A minibinder against a bacterial DUF1064 domain-containing protein

The starting design is a three-helix minibinder of 65 residues that lies across a surface of helices and strands on its target, a bacterial DUF1064 domain-containing protein. Every structure here, and every gain, loss or tie, is a computational estimate rather than a measurement.

Target sequence: MSQRVYEDVGRGRYDINGKEMFFRSKWEANYALYLDFLVKQKQIKKWAYEEDTFIFDKIKFGTRSYKPDFKVYNEDKNFEYHEVKGHMTARSKTQIKRMAKYYPDIKLIIIDEDIYEDIKKKLGKMLKFY

Starting design: MSIKELLREIAKQLAEVIHEYDELIKKGFGSKDTKKKKAKIRKRLDEGPFEEALKKVEEELKKEQ

Modelled complex:
Amino acid sequence: MSQRVYEDVGRGRYDINGKEMFFRSKWEANYALYLDFLVKQKQIKKWAYEEDTFIFDKIKFGTRSYKPDFKVYNEDKNFEYHEVKGHMTARSKTQIKRMAKYYPDIKLIIIDEDIYEDIKKKLGKMLKFY
Amino acid sequence: MSIKELLREIAKQLAEVIHEYDELIKKGFGSKDTKKKKAKIRKRLDEGPFEEALKKVEEELKKEQ
């Protein structure tokens, strides 16, 4: 029997330090808590969830767009995107390759299972991860 | 270091580690080599100044109860 990873990671509404927000998974909600910690420590300026959509106009088949999970603004007005990936799928790999090909100057950081678990292990209790 | 300074150092170190992991993925090392390098980064987090700072913060937070 497969583990109910998507349902166990909980698509729904979460409290993020007093603000109710919708996330597509528990991992995304927990990552938002981590990003808020970075704001508090002045490591980043702010963040946004699903703020931008990238279009791949030269592609005739398949998904023509990609919406990264998080946009992360640093103190110097620069920004990068963070994609939280519990499981790397063929679709996810394709979207990452398309971003690298068509938007090579856009920083896209992949938060994989190893990175996420390290954050959770070190800070999950202090940040009250779900 | 104050608890505030310790928290800022913890945040800085982990943010840097995230970018280190991403660079490993993008350089296209084999999966076995990538896992070994990730394990070295994790060991640095577990056995070095990051863990020392985190423990100090946790001790100070317990005192506030």

Helix 1 provides most of the interface. Its Leu7, Ile10 and Ala11 gather around target Phe37, while Leu14 and Ile18 rest against target Tyr34 and Ile119. Farther along, binder His19 hydrogen-bonds to target Glu80, and binder Asp22 and Lys26 to the backbone of a target strand, at Ile110 and Leu108 respectively. From helix 2, Lys38 and Arg42 face an acidic patch made of target Asp112, Asp114 and Asp118. Binder Asp46, Phe50, Glu51 and Leu54 surround target Lys122.

If the binder takes on serine in place of Leu14, its engagement with the target is predicted to improve. The leucine, in helix 1, lies against target Tyr34, Ile119 and Leu123. Serine gives up the aliphatic partners but stays against Tyr34 and hydrogen-bonds to it, as does the backbone of binder Ala15. A small polar residue probably lets the tyrosine hydroxyl come close and find partners. This variant becomes the best design so far, and Ser14 is carried forward.

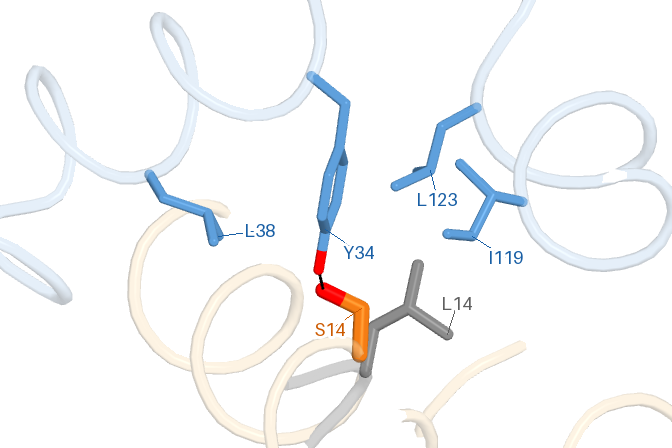
Serine (orange) in place of binder Leu14 (gray), with target Tyr34, Leu38, Ile119 and Leu123 in blue. Only one of the repeated predictions is pictured each time, with dashes for its possible hydrogen bonds; the discussion ignores those that don't recur across predictions.

Leucine in place of Phe29 is expected to weaken the complex severely. This binder loop residue has no steady contact with the target in the best design so far, yet the variant cannot be placed with confidence. The contacts do not explain the result, though the ring may help shape the loop.

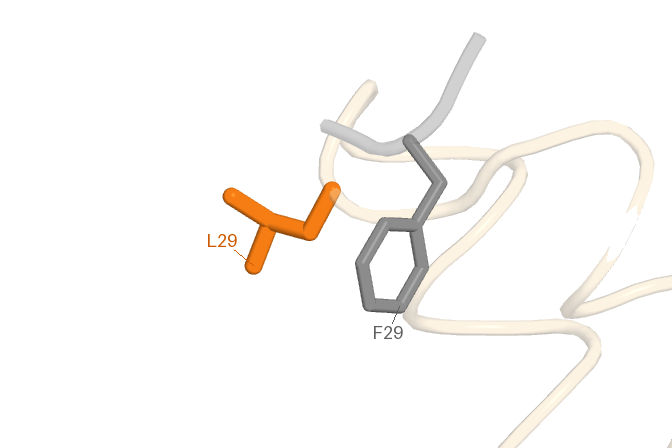
Leucine in place of binder Phe29, laid onto the earlier design's pose.

Should lysine be adopted in place of Arg8, the target is predicted to be held about as tightly as before. The arginine, in helix 1, leans on target Lys42, whereas the lysine only grazes target Gln41. Both are long and positive, and neither forms a salt bridge with the target, so little seems to be at stake. Arg8 stays.

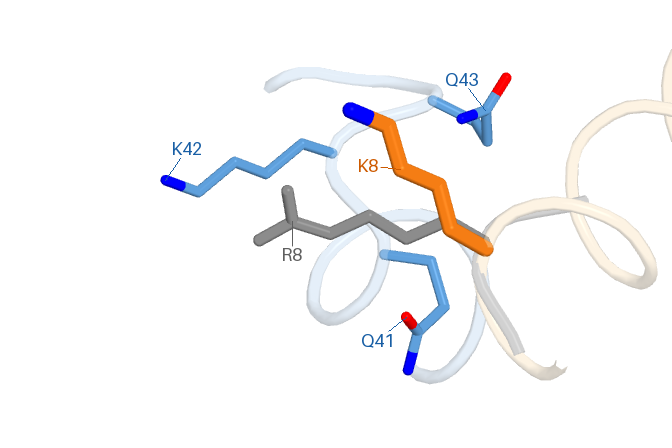
Lysine in place of binder Arg8, with target Gln41, Lys42 and Gln43.

With phenylalanine in place of Leu45, the binder is computed to underperform the best design so far. The leucine, in helix 2, scarcely reaches target Asp118 and Lys122, and the ring makes fuller contact with both. More contact need not help, however: these charged residues already have salt-bridge partners, and a bulky ring may crowd them or shut out water.

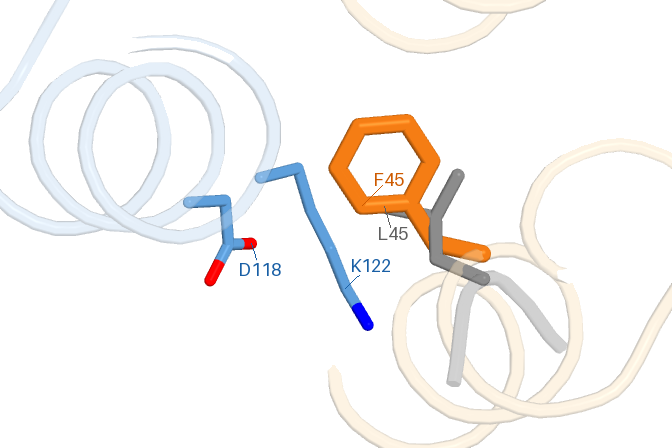
Phenylalanine in place of binder Leu45, with target Asp118 and Lys122.

Given tyrosine in place of Phe50, the binder is predicted to bind much less readily. The phenylalanine, in helix 3, sits against target Lys122, while the tyrosine variant has no reliable pose. The only addition is a hydroxyl, which suggests a site too snug or too nonpolar to accept it.

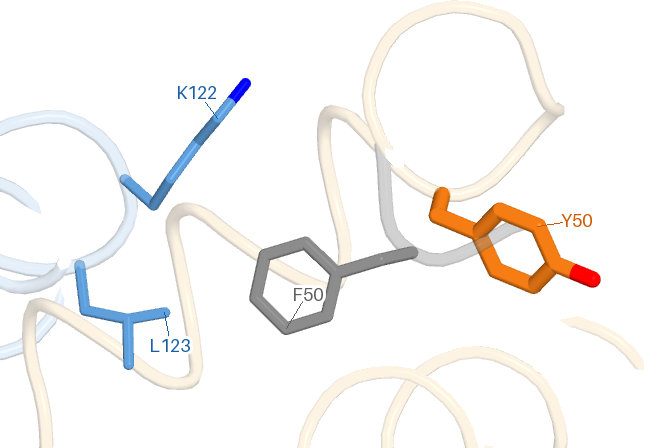
Tyrosine in place of binder Phe50, laid onto the earlier pose beside target Lys122 and Leu123.

If asparagine goes in place of Ala11, the modelled engagement is badly impaired. The alanine's methyl group fits against target Phe37 and Gln41, and with asparagine no convincing arrangement emerges. Helix 1 probably runs too close to the target here to accommodate a larger, polar side chain.

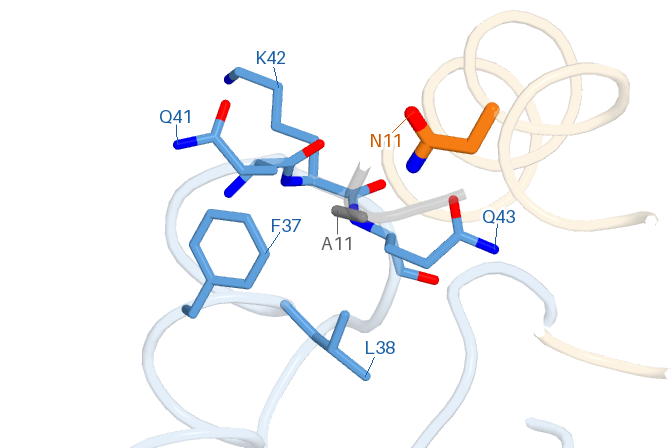
Asparagine in place of binder Ala11, laid onto the earlier pose near target Phe37, Leu38 and Gln41.

Serine in place of Val57 is expected to make the complex far weaker. The valine, in helix 3, only brushes target Met126. Serine loses that touch, and elsewhere binder Tyr21 loses its hydrogen bond to target Asp118. So light a contact hardly accounts for the drop, and the valine may matter more for holding the binder's own helices together.

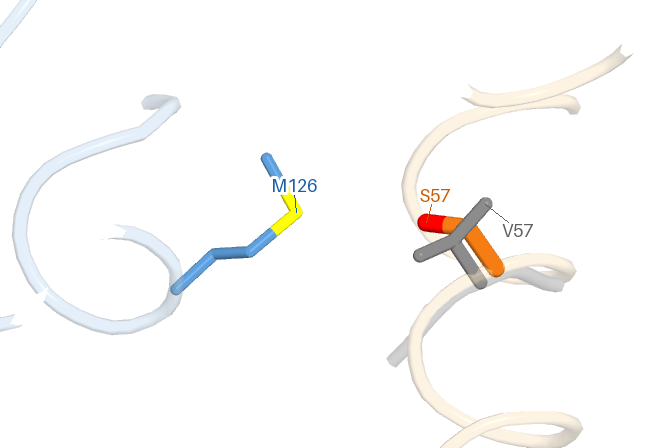
Serine in place of binder Val57, with target Met126.

Should aspartate stand in place of Glu51, the predicted hold on the target is weaker. The glutamate reaches from helix 3 to form a salt bridge with target Lys122. Aspartate keeps the charge but makes no lasting contact, presumably because it is a methylene shorter. A new contact between binder Ile25 and target Ile110 does not make up the difference.

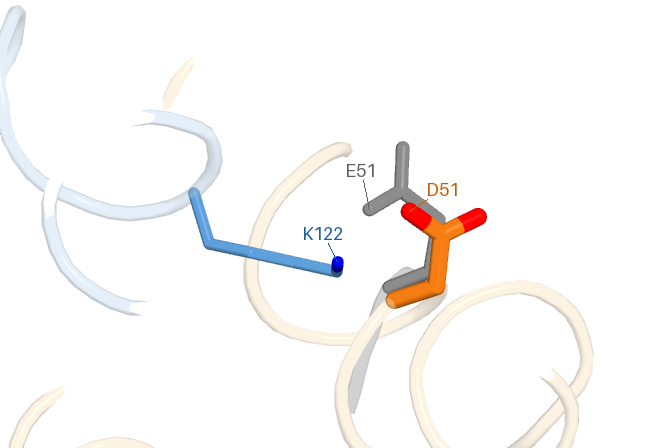
Aspartate in place of binder Glu51, with target Lys122.

With valine in place of Ser14, the binder is predicted to fall short of the best design so far. Valine still touches target Tyr34, but the hydrogen bonds to that tyrosine from binder Ser14 and the Ala15 backbone are gone, and contacts at the acidic patch rearrange. Since leucine and valine both trail serine, its hydroxyl, its small size or both appear to count for more than nonpolar surface.

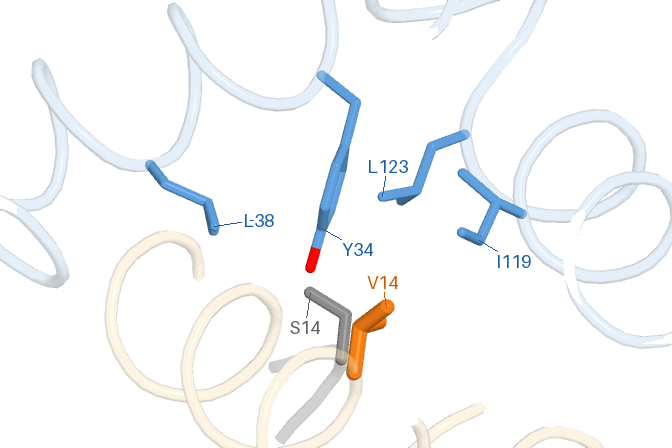
Valine in place of binder Ser14, with target Tyr34, Leu38, Ile119 and Leu123.

Carrying glutamine in place of Glu51, the binder is expected to bind far less readily. Glutamine has the length but lacks the charge, and the salt bridge to target Lys122 disappears. The pose also shifts: binder His19 no longer nestles against target Glu80 and Ile109, and binder Asp22 loses its hydrogen bond to the target's Ile110 backbone. The salt bridge may therefore help keep the whole binder in register.

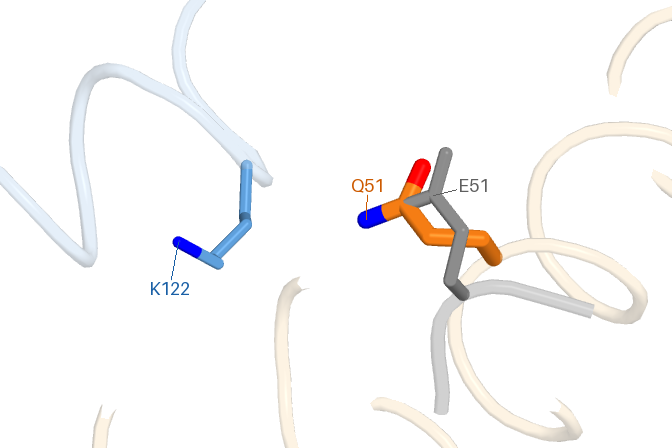
Glutamine in place of binder Glu51, with target Lys122.

If the binder takes proline in place of Glu51, its computed engagement falls sharply. The link to target Lys122 is lost again, along with the polar bonds from binder Tyr21 and Arg42 to target Asp118. Proline may also disturb helix 3, but the missing salt bridge is what it shares with aspartate and glutamine, which suggests that both reach and charge are needed.

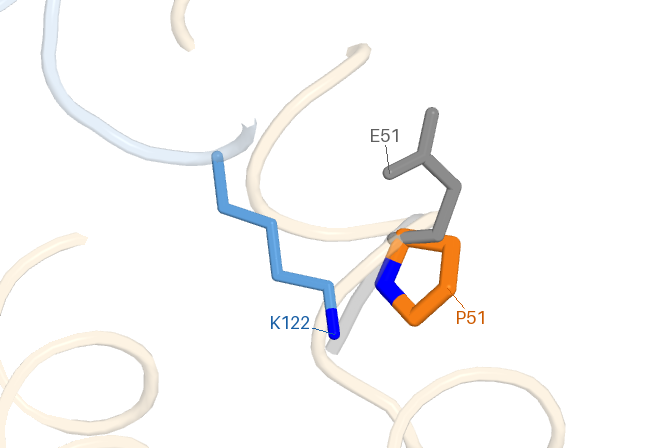
Proline in place of binder Glu51, with target Lys122.

Asparagine in place of Lys38 is expected to weaken the complex greatly. From helix 2, the lysine forms salt bridges with target Asp112 and Asp114; after the mutation, the binder's position is uncertain. A short, neutral amide is plausibly a poor match for this acidic patch, though asparagine's weaker preference for helices could also contribute.

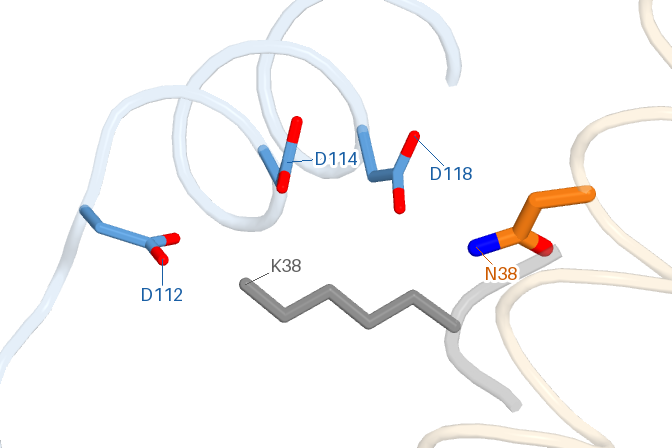
Asparagine in place of binder Lys38, laid onto the earlier pose beside target Asp112, Asp114 and Asp118.

Should methionine be used in place of Tyr21, the target is predicted to be held more weakly. The tyrosine, in helix 1, lies against target Asp114 and Ile115 and hydrogen-bonds to target Asp118. Methionine keeps only the Ile115 contact. Tyrosine seems suited to this boundary because it offers a ring to the isoleucine and a hydroxyl to the acids.

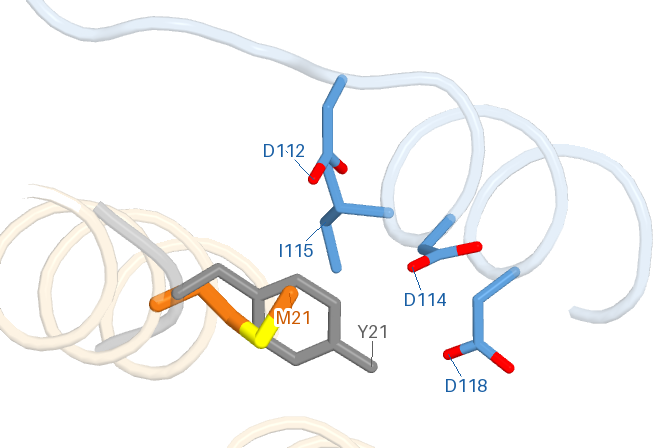
Methionine in place of binder Tyr21, with target Asp112, Asp114, Ile115 and Asp118.

With aspartate in place of Leu45, the binder is computed to fall far behind the best design so far. The leucine lies at the fringe of target Asp118 and Lys122, and the variant gives no trustworthy pose to compare. A carboxylate could repel Asp118 or disrupt the binder's own packing. Taken with the phenylalanine result, this points to a nonpolar side chain of moderate size.

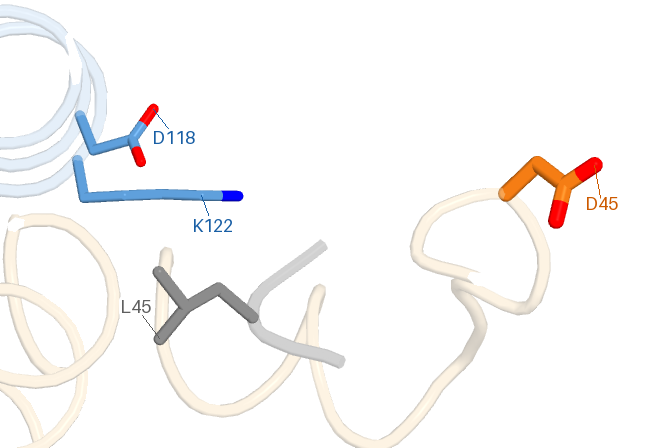
Aspartate in place of binder Leu45, laid onto the earlier pose beside target Asp118 and Lys122.

Given serine in place of Ile25, the binder is predicted to bind much as before. The isoleucine, late in helix 1, rests on target Asp112, which serine only just reaches. A hydrocarbon against an acidic residue probably contributes little, so trimming it costs little. The mutation is not kept.

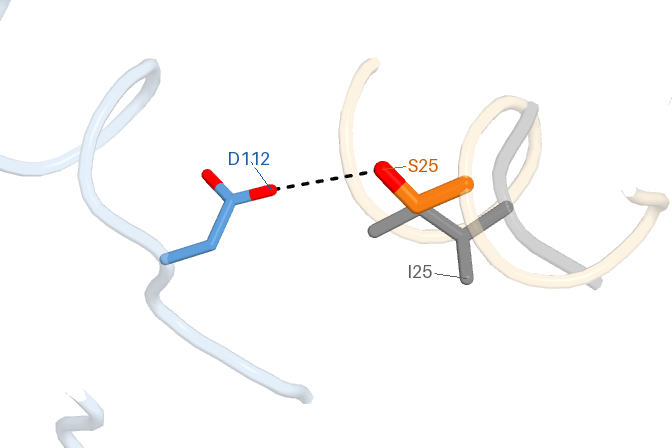
Serine in place of binder Ile25, with target Asp112.

If the binder takes on serine in place of Asp22, its predicted engagement is enhanced. Like the aspartate, this helix 1 serine touches target Ile109 and hydrogen-bonds to the Ile110 backbone, but it also settles against Ile110. Elsewhere, binder Leu7 regains its starting contact with target Phe37, binder Tyr21 moves its hydrogen bond from target Asp118 to Asp112, and binder Lys38 loses its salt bridges. A small, neutral hydroxyl is probably easier to tuck against these isoleucines than a carboxylate. The mutation is kept.

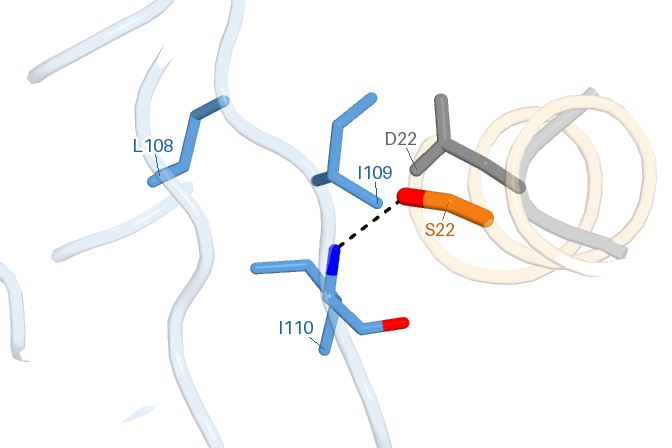
Serine in place of binder Asp22, with target Leu108, Ile109 and Ile110.

The best design overall carries serine in place of both Leu14 and Asp22, and is predicted to bind better than the starting design, with a confidently modelled interface.

Final design: MSIKELLREIAKQSAEVIHEYSELIKKGFGSKDTKKKKAKIRKRLDEGPFEEALKKVEEELKKEQ

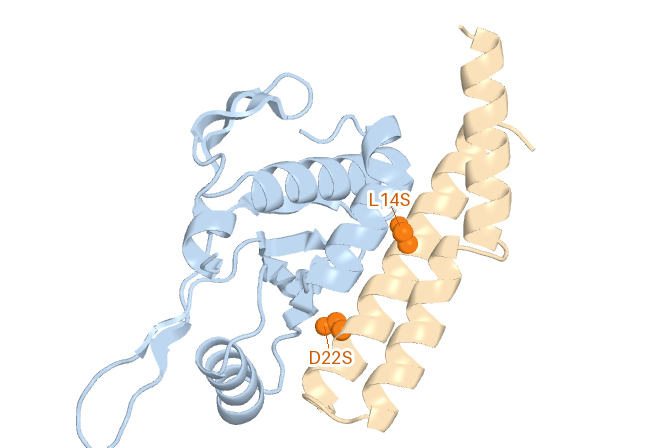
The whole final complex, with the target pale blue, the binder pale orange and the side chains of binder Ser14 and Ser22 as orange spheres.

Against this target, the predictions favor a first helix with small side chains at its close approaches: alanine at binder position 11 against target Phe37, serine at 14 to hydrogen-bond with target Tyr34, and serine at 22 against the target strand at Ile110. Binder Leu7, Ile10 and Ile18 supply nonpolar contact around them, and binder His19 and Lys26 add hydrogen bonds, although none of these was varied. Binder positions 8 and 25 tolerate the mutations tried.

At the target's acidic patch, the predictions favor binder Tyr21 and Lys38, alongside the untested Arg42. Because Lys38 lacks its salt bridges in the final design, its value may lie in general charge or helix stability. Target Lys122 is best met by phenylalanine at binder position 50 and a full-length glutamate at 51.

The changes to avoid are larger nonpolar residues at binder position 14, added polar bulk at 11 or 50, and loss of reach or charge at 51. The predictions also favor keeping binder Leu45, Val57 and Phe29, the last of which lies against target Met88, Lys93, Ile96 and Lys97 in the final model. Each had little or no target contact when it was mutated, yet replacing it is predicted to be costly, so sparse contact alone is a poor reason to change a hydrophobic residue.